# Edits to an antibody Fv against an MSBL1 ubiquitin-like domain-containing protein

The target is a ubiquitin-like domain-containing protein from candidate division MSBL1.

Target sequence: MKVRVTIREEIKEGTGPTSIKIPIKEQETIDTLLIKLSRRNPELVESILDPRTGNIKEEFNVHLNGRSIRKIKGLHTRLKDKDEITIQVSKN

Starting Fv, with VH and VL each numbered sequentially: VH: QVQLVQSGGGVVQPRRSLRLSCAASGFTHNLGLDHWVRQAPGKGLEWVAVINSSGSLTYYADSVKGRFTVSRDNSKNTLYLQMNSLRAEDTSVYYCARSNLFFPGSRGFTFYLETWGQGTLVTVSS VL: QPVLTQPPSASGSPGQRVTISCSGSSSFDGGYYVNWYQQLPGTAPKLLIYSNKNRASGVPDRFSGSKSGTSASLAISGLQSEDEAVYYCAAWIDDDNLSTVFGGGTKLTVL

A model of the two together, with the target as the first chain:
Amino acid sequence: MKVRVTIREEIKEGTGPTSIKIPIKEQETIDTLLIKLSRRNPELVESILDPRTGNIKEEFNVHLNGRSIRKIKGLHTRLKDKDEITIQVSKN
Amino acid sequence: QVQLVQSGGGVVQPRRSLRLSCAASGFTHNLGLDHWVRQAPGKGLEWVAVINSSGSLTYYADSVKGRFTVSRDNSKNTLYLQMNSLRAEDTSVYYCARSNLFFPGSRGFTFYLETWGQGTLVTVSS
Amino acid sequence: QPVLTQPPSASGSPGQRVTISCSGSSSFDGGYYVNWYQQLPGTAPKLLIYSNKNRASGVPDRFSGSKSGTSASLAISGLQSEDEAVYYCAAWIDDDNLSTVFGGGTKLTVL
Repeated sequence: MKVRVTIREEIKEGTGPTSIKIPIKEQETIDTLLIKLSRRNPELVESILDPRTGNIKEEFNVHLNGRSIRKIKGLHTRLKDKDEITIQVSKN
Repeated sequence: QVQLVQSGGGVVQPRRSLRLSCAASGFTHNLGLDHWVRQAPGKGLEWVAVINSSGSLTYYADSVKGRFTVSRDNSKNTLYLQMNSLRAEDTSVYYCARSNLFFPGSRGFTFYLETWGQGTLVTVSS
Repeated sequence: QPVLTQPPSASGSPGQRVTISCSGSSSFDGGYYVNWYQQLPGTAPKLLIYSNKNRASGVPDRFSGSKSGTSASLAISGLQSEDEAVYYCAAWIDDDNLSTVFGGGTKLTVL
């Protein structure tokens, strides 16, 4: 099983939008995906995540198949094969 | 300040079951990992099981796989270990432990067991 | 799976410096950070050092940690009788298992 993670906004100077496929197991969630993503793109995860609490910083949004995870179960939102996750800067 | 208070345990016969509980006080880290770690009399620490904060993923040591189940109730901030088909070699003090995470620079997350419960003795004897 | 090897015992006199080693198998080096736990007799383990070198809250600065290659070390300077304990190194495994591996432990005796 794999999901696609797309980063819409430049988090650091000199990087553009990127899209990567990350292998997942049955019953994984956004929180386990963020752990895996931190190994592949540590600077991105450090930028969007407060490591003391594990909260996504308010200036960022995560969408699952176009829907904000805040409207589902946040970091506990379950993932399925071929899901599309988008990380982007919040617009209010 | 997280505190972990354990309950359950005792003396049981082989092939019986026990359920251990670990109640946490304080805040829960959204990326946290909760663990069961055991220590047989006179022996070192052995990792037993891990569960993530959502409860979506669990992993077990080979020595307990298929017999033990880790779970959590986030409404009660409580971690459980259901131990089935107990064997004499399962005799140990069982600790729950809650990890915290750290960014050591460019390598992403790492985890360490910041808070430990007081330990609960399980004795499996006939 | 990585294996962490510690000497089974160590000793020192009050006021001296002692070091406790933790050697990893070949997979240990580039992907893992070492944590250290202190277990006083009859008590639960307690976090001492995390992520190779960072002291946990309340840990005196006479405890220090380091890591070079596949080897990590815990140093205790100004050794005191209350430092007599078993010391465990450990590493978090971030592969598919999300598990922790413990060393065998080192029993420190204060002479």

All structures and binding outcomes described here are computed, not measured.

Step 1. VH p.Gly108Ser alters a CDR-H3 glycine that grazes target Ser38 and Pro42. According to the prediction, the edit makes the binder much worse at holding the target, so the starting design remains the reference, the best design so far. No reliable bound structure emerges, leaving the cause open.

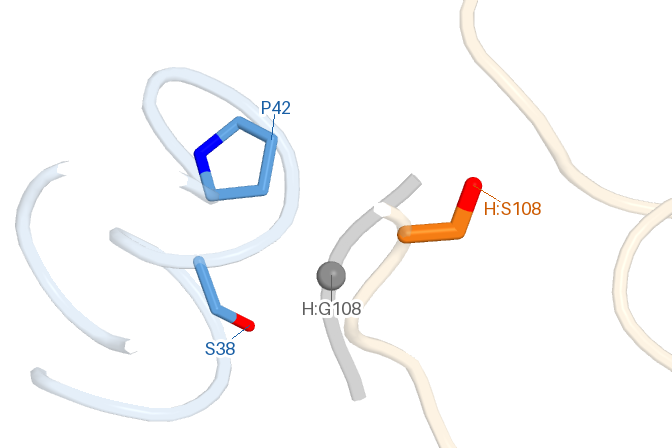
VH p.Gly108Ser beside target Ser38 and Pro42, with the old residue in gray, the new one in orange and target residues in blue. Here and below, any dashes link polar atoms that lie close in one sampled model; the text follows the consensus of the predictions, so the two can differ.

Step 2. VH p.His29Tyr replaces a CDR-H1 histidine that hydrogen-bonds to the backbone of target Pro51 and Gly54 and rests against Thr53. Predicted binding goes down, and the edit is dropped. The variant cannot be placed with confidence, but tyrosine may be unable to reproduce the bonds that histidine makes in this design.

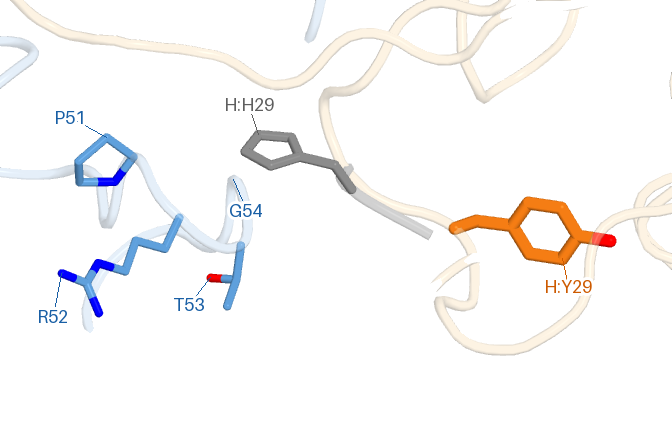
VH p.His29Tyr, laid onto the earlier design's pose, with target Pro51, Arg52, Thr53 and Gly54.

Step 3. VH p.Phe103Tyr/p.Ser106Leu changes CDR-H3, where the phenylalanine lies against target Val45, Glu46 and Pro51 and the serine skims Pro42. The modelled complex is likely looser than with the reference, and neither edit is kept. Its geometry is uncertain, and the cost could come from the added hydroxyl, the bulkier leucine or both.

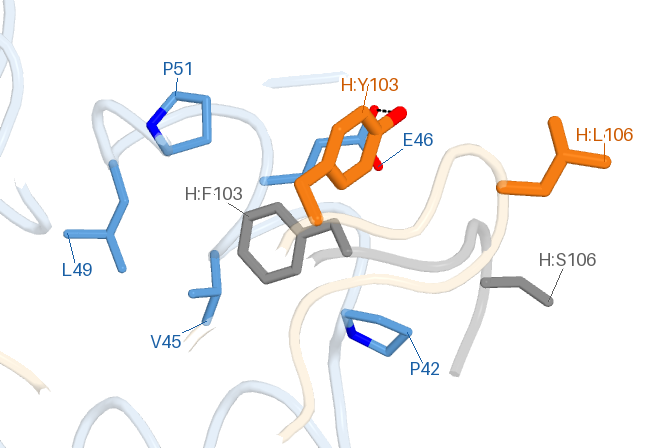
VH p.Phe103Tyr/p.Ser106Leu with target Pro42, Val45, Glu46 and Pro51.

Step 4. VH p.Asn30Ser/p.Phe103Val shortens the same phenylalanine and a CDR-H1 asparagine. The asparagine hydrogen-bonds to target Asn55, pairs backbone to backbone with Thr53, and contacts Gly54 and Leu75. The prediction is that these edits make the binder worse at holding the target, so the reference stands. Shorter side chains may fall short of their partners, but there is no dependable structure to check, and neither edit is isolated.

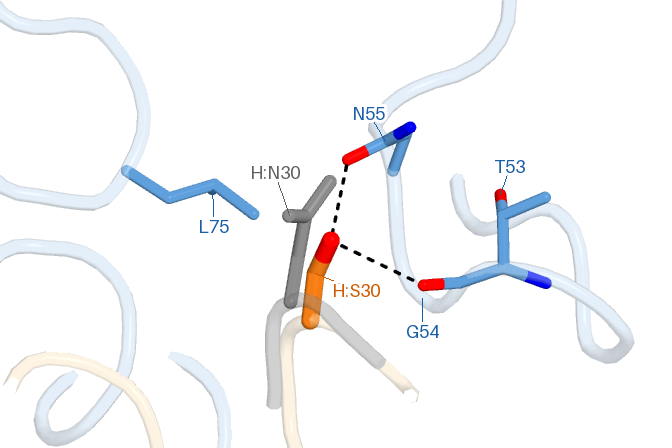
VH p.Asn30Ser with target Thr53, Gly54, Asn55 and Leu75.

Step 5. VH p.Ser54Ala removes the hydroxyl from a CDR-H2 serine that hydrogen-bonds to target Thr29 and touches His76. Computed binding goes up, and this variant becomes the reference. The alanine sits against both target residues, while VH Asn52 gains a hydrogen bond to target Thr29 and VL Trp92 meets target Arg39. The hydroxyl is probably dispensable because a neighbour takes over its bond and a methyl group fits the space.

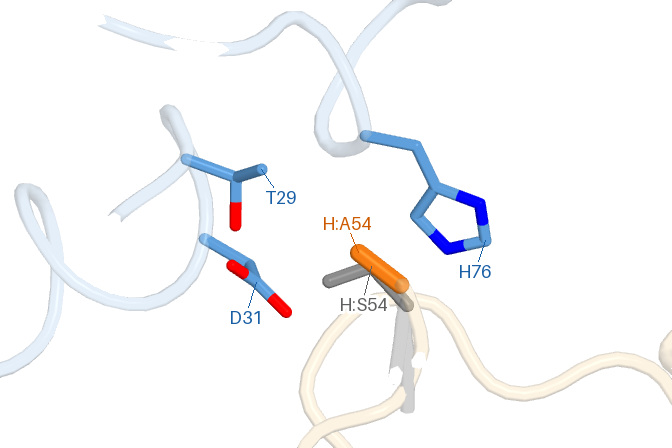
VH p.Ser54Ala with target Thr29, Asp31 and His76.

Step 6. The edits are VH p.Asn30Asp/VH p.Gly32Tyr/VL p.Asp95Glu. The asparagine bonds to target Asn55 and contacts Gly54 and Leu75, the CDR-H1 glycine has no lasting contact, and the CDR-L3 aspartate just reaches target Arg39. The predicted complex is likely far looser than with the reference, and the set is discarded. VL Glu95 forms a salt bridge with target Arg39, but VH Asp30 touches target Asn55 without the hydrogen bond, and VH Tyr32 finds no steady partner. VH Leu31 also loses target Leu34 and Leu49, and VH Ser53 loses its bond to target His76. This suggests a disturbance around CDR-H1, though no single edit can be blamed.

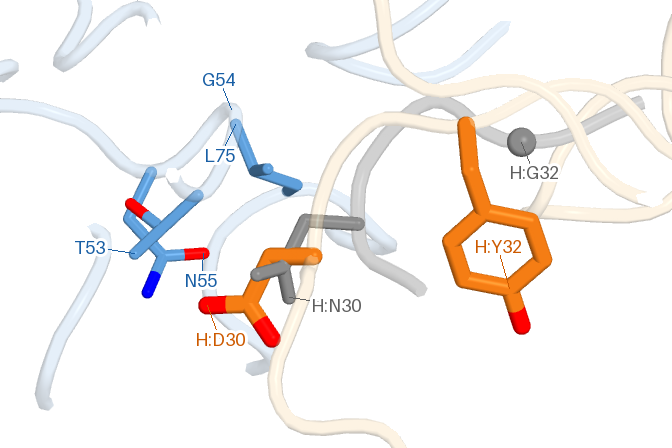
VH p.Asn30Asp/p.Gly32Tyr with target Thr53, Gly54, Asn55 and Leu75.

Step 7. VH p.His29Tyr is applied to the current reference, in which the histidine has no persistent target contact. According to the prediction, it makes the binder worse at holding the target, and it is not kept. The tyrosine leans on target Thr53, so the contacts do not explain the decline.

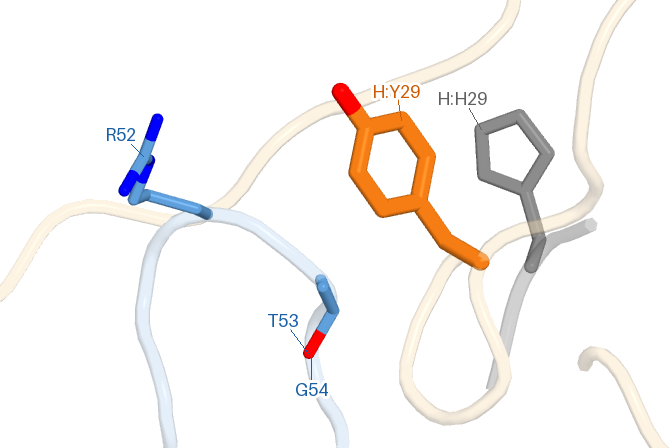
VH p.His29Tyr with target Arg52, Thr53 and Gly54.

Step 8. VH p.Gly108Ser replaces a glycine that now brushes target Ser38, Arg39 and Pro42. Expected binding goes down sharply, and the reference is unchanged. The serine makes no stable contact. VL Asp95 gains salt bridges to target Arg39 and Arg40, but VH Asn30, Ser53 and Ala54 lose their respective contacts with target Leu75, His76 and Thr29. In this background, the Fv may shift at the expense of CDR-H1 and CDR-H2.

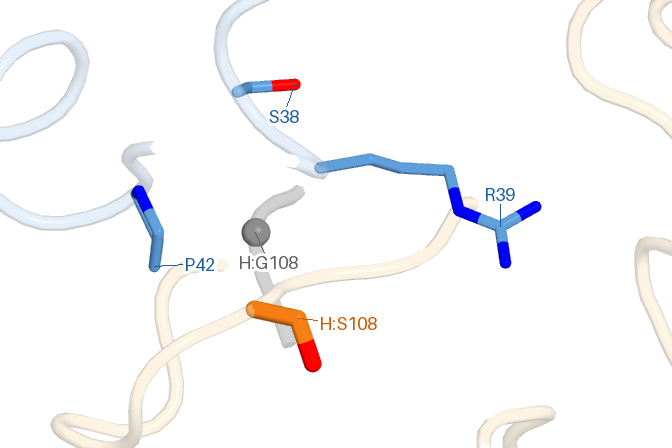
VH p.Gly108Ser with target Ser38, Arg39 and Pro42.

Step 9. VH p.Leu57Tyr/p.Tyr59Phe/p.Gly108Arg changes that glycine together with CDR-H2, where the leucine contacts target Glu28 and Thr32 and the tyrosine hydrogen-bonds to Lys25. The modelled complex is likely tighter than with the reference, and all three edits are carried forward. VH Tyr57 keeps the leucine's partners, VH Phe59 loses steady contact, and VH Arg108 lies along target Arg39 and bonds to its backbone. VL Trp92 and Ile93 gain backbone hydrogen bonds with that same target arginine, and VH Leu33 reaches target Ile35. A closer hold on this helix plausibly outweighs lost contacts with target Thr29, Leu34 and Leu75, although the credit cannot be divided among the edits.

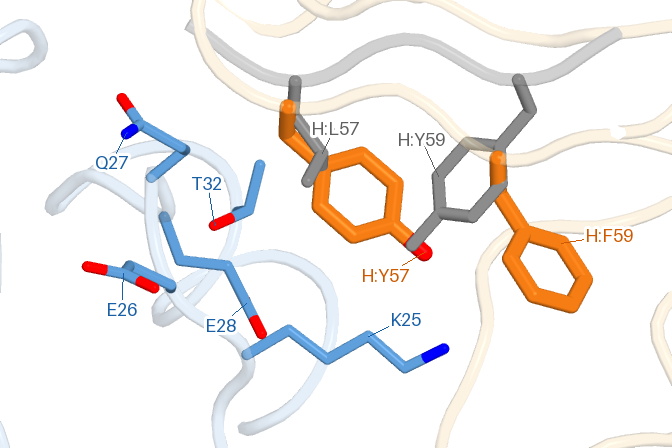
VH p.Leu57Tyr/p.Tyr59Phe with target Lys25, Glu28 and Thr32.

Step 10. VH p.His29Tyr is made where the histidine now touches target Thr53 and Gly54. By the prediction, the binder is no better or worse at holding the target, and histidine is retained. The tyrosine rests against target Arg52 and Thr53, and VH Leu31 picks up target Ile35, apparently an even exchange of packing.

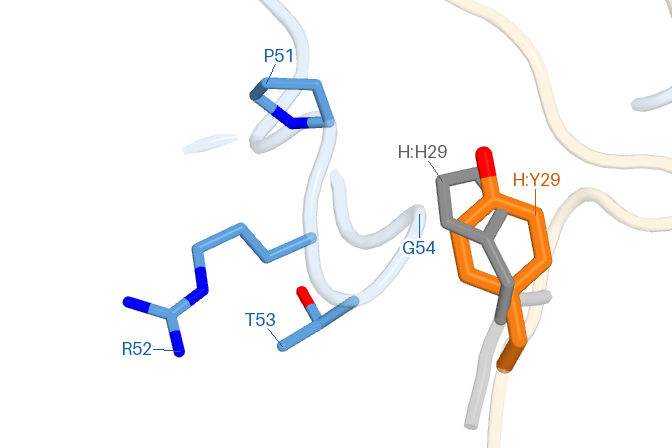
VH p.His29Tyr with target Pro51, Arg52, Thr53 and Gly54.

Step 11. VH p.Tyr57Phe/p.Leu101Phe/p.Phe109Tyr replaces a tyrosine touching target Glu28 and Thr32, a CDR-H3 leucine touching Ile35, and a CDR-H3 phenylalanine touching Ser38 and Glu46. Predicted binding goes down, and the edits are dropped. VH Phe57 adds target Lys25, VH Phe101 stays on target Ile35, and VH Tyr109 trades target Glu46 for Pro42. At target Arg39, VL Asp95 gains packing but VL Ile93 loses its backbone hydrogen bond. That loss may contribute, though the responsible edit is unknown.

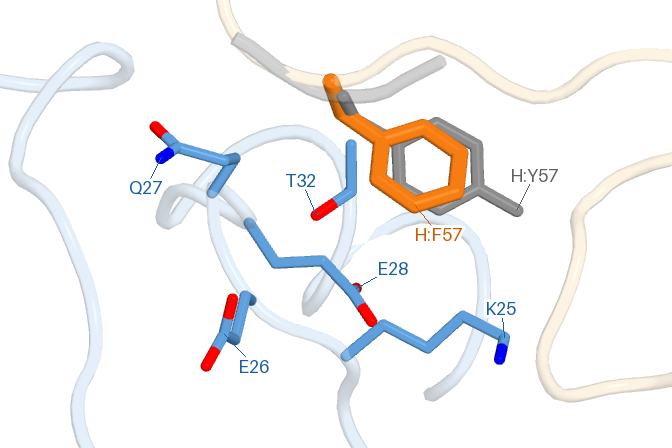
VH p.Tyr57Phe with target Lys25, Glu28 and Thr32.

Step 12. VH p.Asn52Arg replaces a CDR-H2 asparagine that hydrogen-bonds to target Thr29 and Asp31 and abuts Thr32. The computed complex is likely much looser than with the reference, so asparagine stays. No trustworthy binding arrangement is found. Although arginine complements the charge of target Asp31, it is probably too long for this compact polar site.

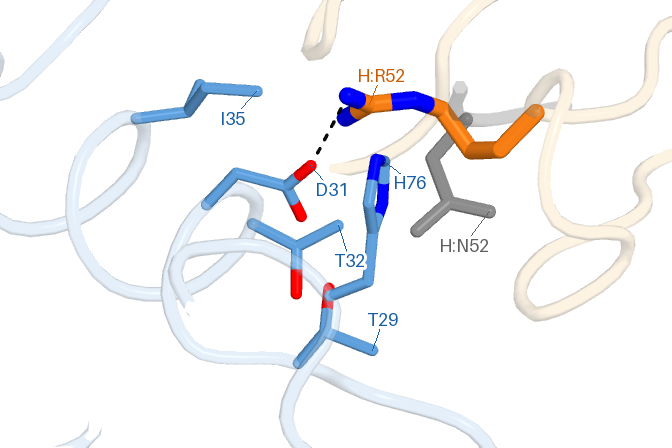
VH p.Asn52Arg with target Thr29, Asp31, Thr32, Ile35 and His76.

Step 13. VH p.Arg108Ser/VL p.Asp95Glu alters partners of target Arg39: the VH arginine lies against it and bonds to its backbone, and the VL aspartate forms a salt bridge with it. According to the prediction, the pair makes the binder better at holding the target, and the variant becomes the reference. VH Ser108 has no lasting contact, while VL Glu95 keeps the salt bridge and adds packing, plausibly through its extra methylene. Both residues appeared earlier in variants that fared much worse, so their effects seem to depend on the surrounding sequence, and neither earns the credit alone.

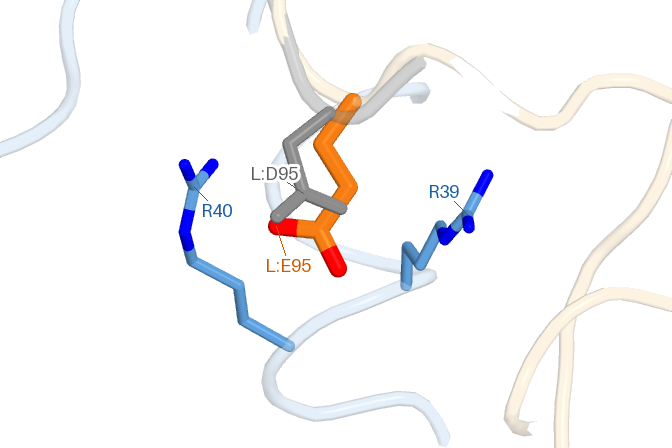
VL p.Asp95Glu with target Arg39 and Arg40.

Step 14. VH p.Tyr57Leu/p.Arg107Ser replaces a tyrosine now spanning target Lys25, Glu28 and Thr32, and a CDR-H3 arginine that grazes Pro42. Modelled binding goes down steeply, and neither edit is kept. The serine still grazes target Pro42, while the leucine gives up target Lys25, which VH Phe59 now touches. VL Asp96 loses its backbone bond with target Lys36, and VL Leu98 leaves target Thr32. The ring may help seat both chains, but removing the arginine could also matter.

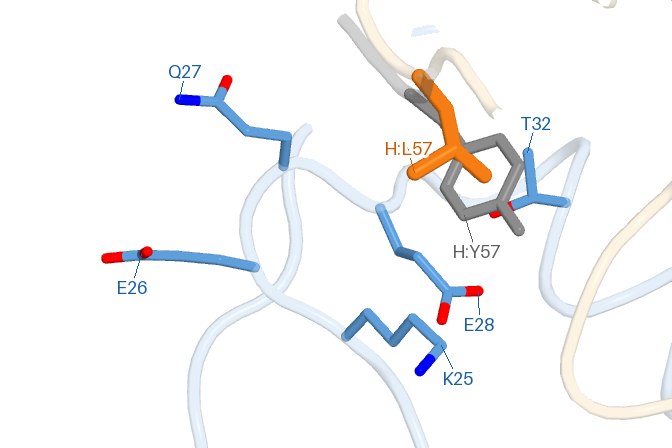
VH p.Tyr57Leu with target Lys25, Glu28 and Thr32.

Step 15. VH p.Ser53Leu/VH p.Tyr57Leu/VL p.Ile93Tyr changes the same tyrosine, a CDR-H2 serine hydrogen-bonded to target Asp31 and His76, and a CDR-L3 isoleucine with a backbone bond to target Arg39. The predicted complex is likely far looser than with the reference, and the set is rejected. The variant has no well-defined position on the target. Replacing the serine's hydroxyl with a bulky nonpolar group is one plausible cause, but the other edits may share in the loss.

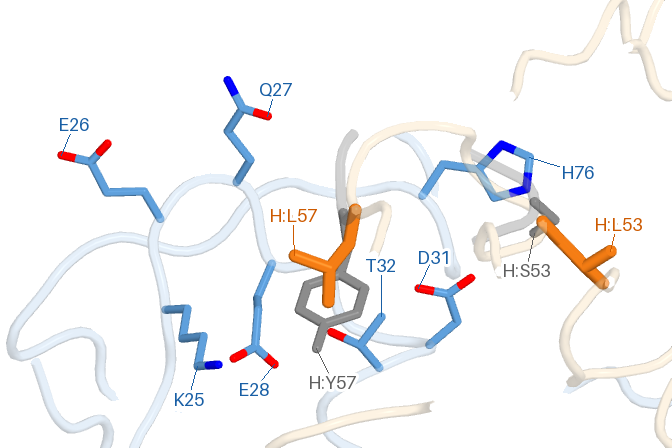
VH p.Ser53Leu/p.Tyr57Leu with target Lys25, Glu28, Asp31, Thr32 and His76.

The best design overall comes from step 13 and differs from the start by VH p.Ser54Ala/p.Leu57Tyr/p.Tyr59Phe/p.Gly108Ser and VL p.Asp95Glu. It is predicted to bind far better than the starting Fv, with moderate confidence in the modelled interface.

Final sequence: VH: QVQLVQSGGGVVQPRRSLRLSCAASGFTHNLGLDHWVRQAPGKGLEWVAVINSAGSYTFYADSVKGRFTVSRDNSKNTLYLQMNSLRAEDTSVYYCARSNLFFPGSRSFTFYLETWGQGTLVTVSS VL: QPVLTQPPSASGSPGQRVTISCSGSSSFDGGYYVNWYQQLPGTAPKLLIYSNKNRASGVPDRFSGSKSGTSASLAISGLQSEDEAVYYCAAWIDEDNLSTVFGGGTKLTVL

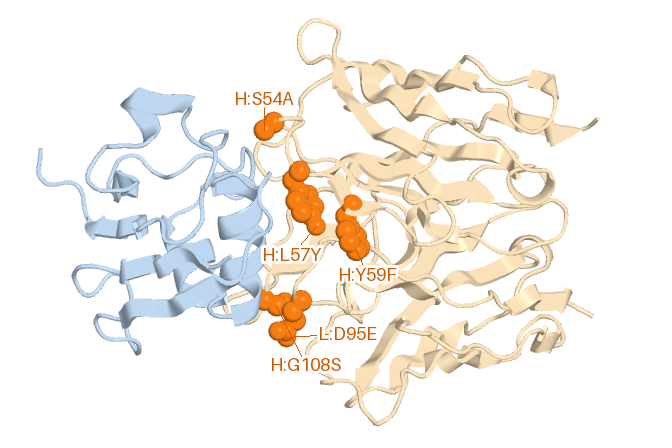
The whole final complex, with the target in pale blue, the binder in pale orange and side chains that differ from the start as orange spheres.

Against this target, the predictions favor compact CDR-H2 side chains facing target Thr29, Asp31 and His76: VH Asn52 and Ser53 for hydrogen bonds, and VH Ala54, the only gain traced to a single edit, for packing. They appear to favor tyrosine at VH 57, across target Lys25, Glu28 and Thr32, although this position changes only in combination with others. Hydrophobic VH Leu31 and Leu33 and VL Trp92 and Leu98 cover target Ile35. Target Arg39 is met by backbone bonds from VL Trp92 and Ile93 and by an acidic residue at VL 95, while polar VH His29 and Asn30 hold the target loop from Pro51 to Asn55.

The predictions disfavor arginine at VH 52 and show no benefit from tyrosine at VH 29. Less certainly, since these edits come in groups, they disfavor a bulky residue at VH 53 and replacement of VH Asn30 or Phe103. Serine at VH 108 is strongly disfavored as a lone replacement for glycine yet is present in the best design, so that position has to be judged within the full sequence.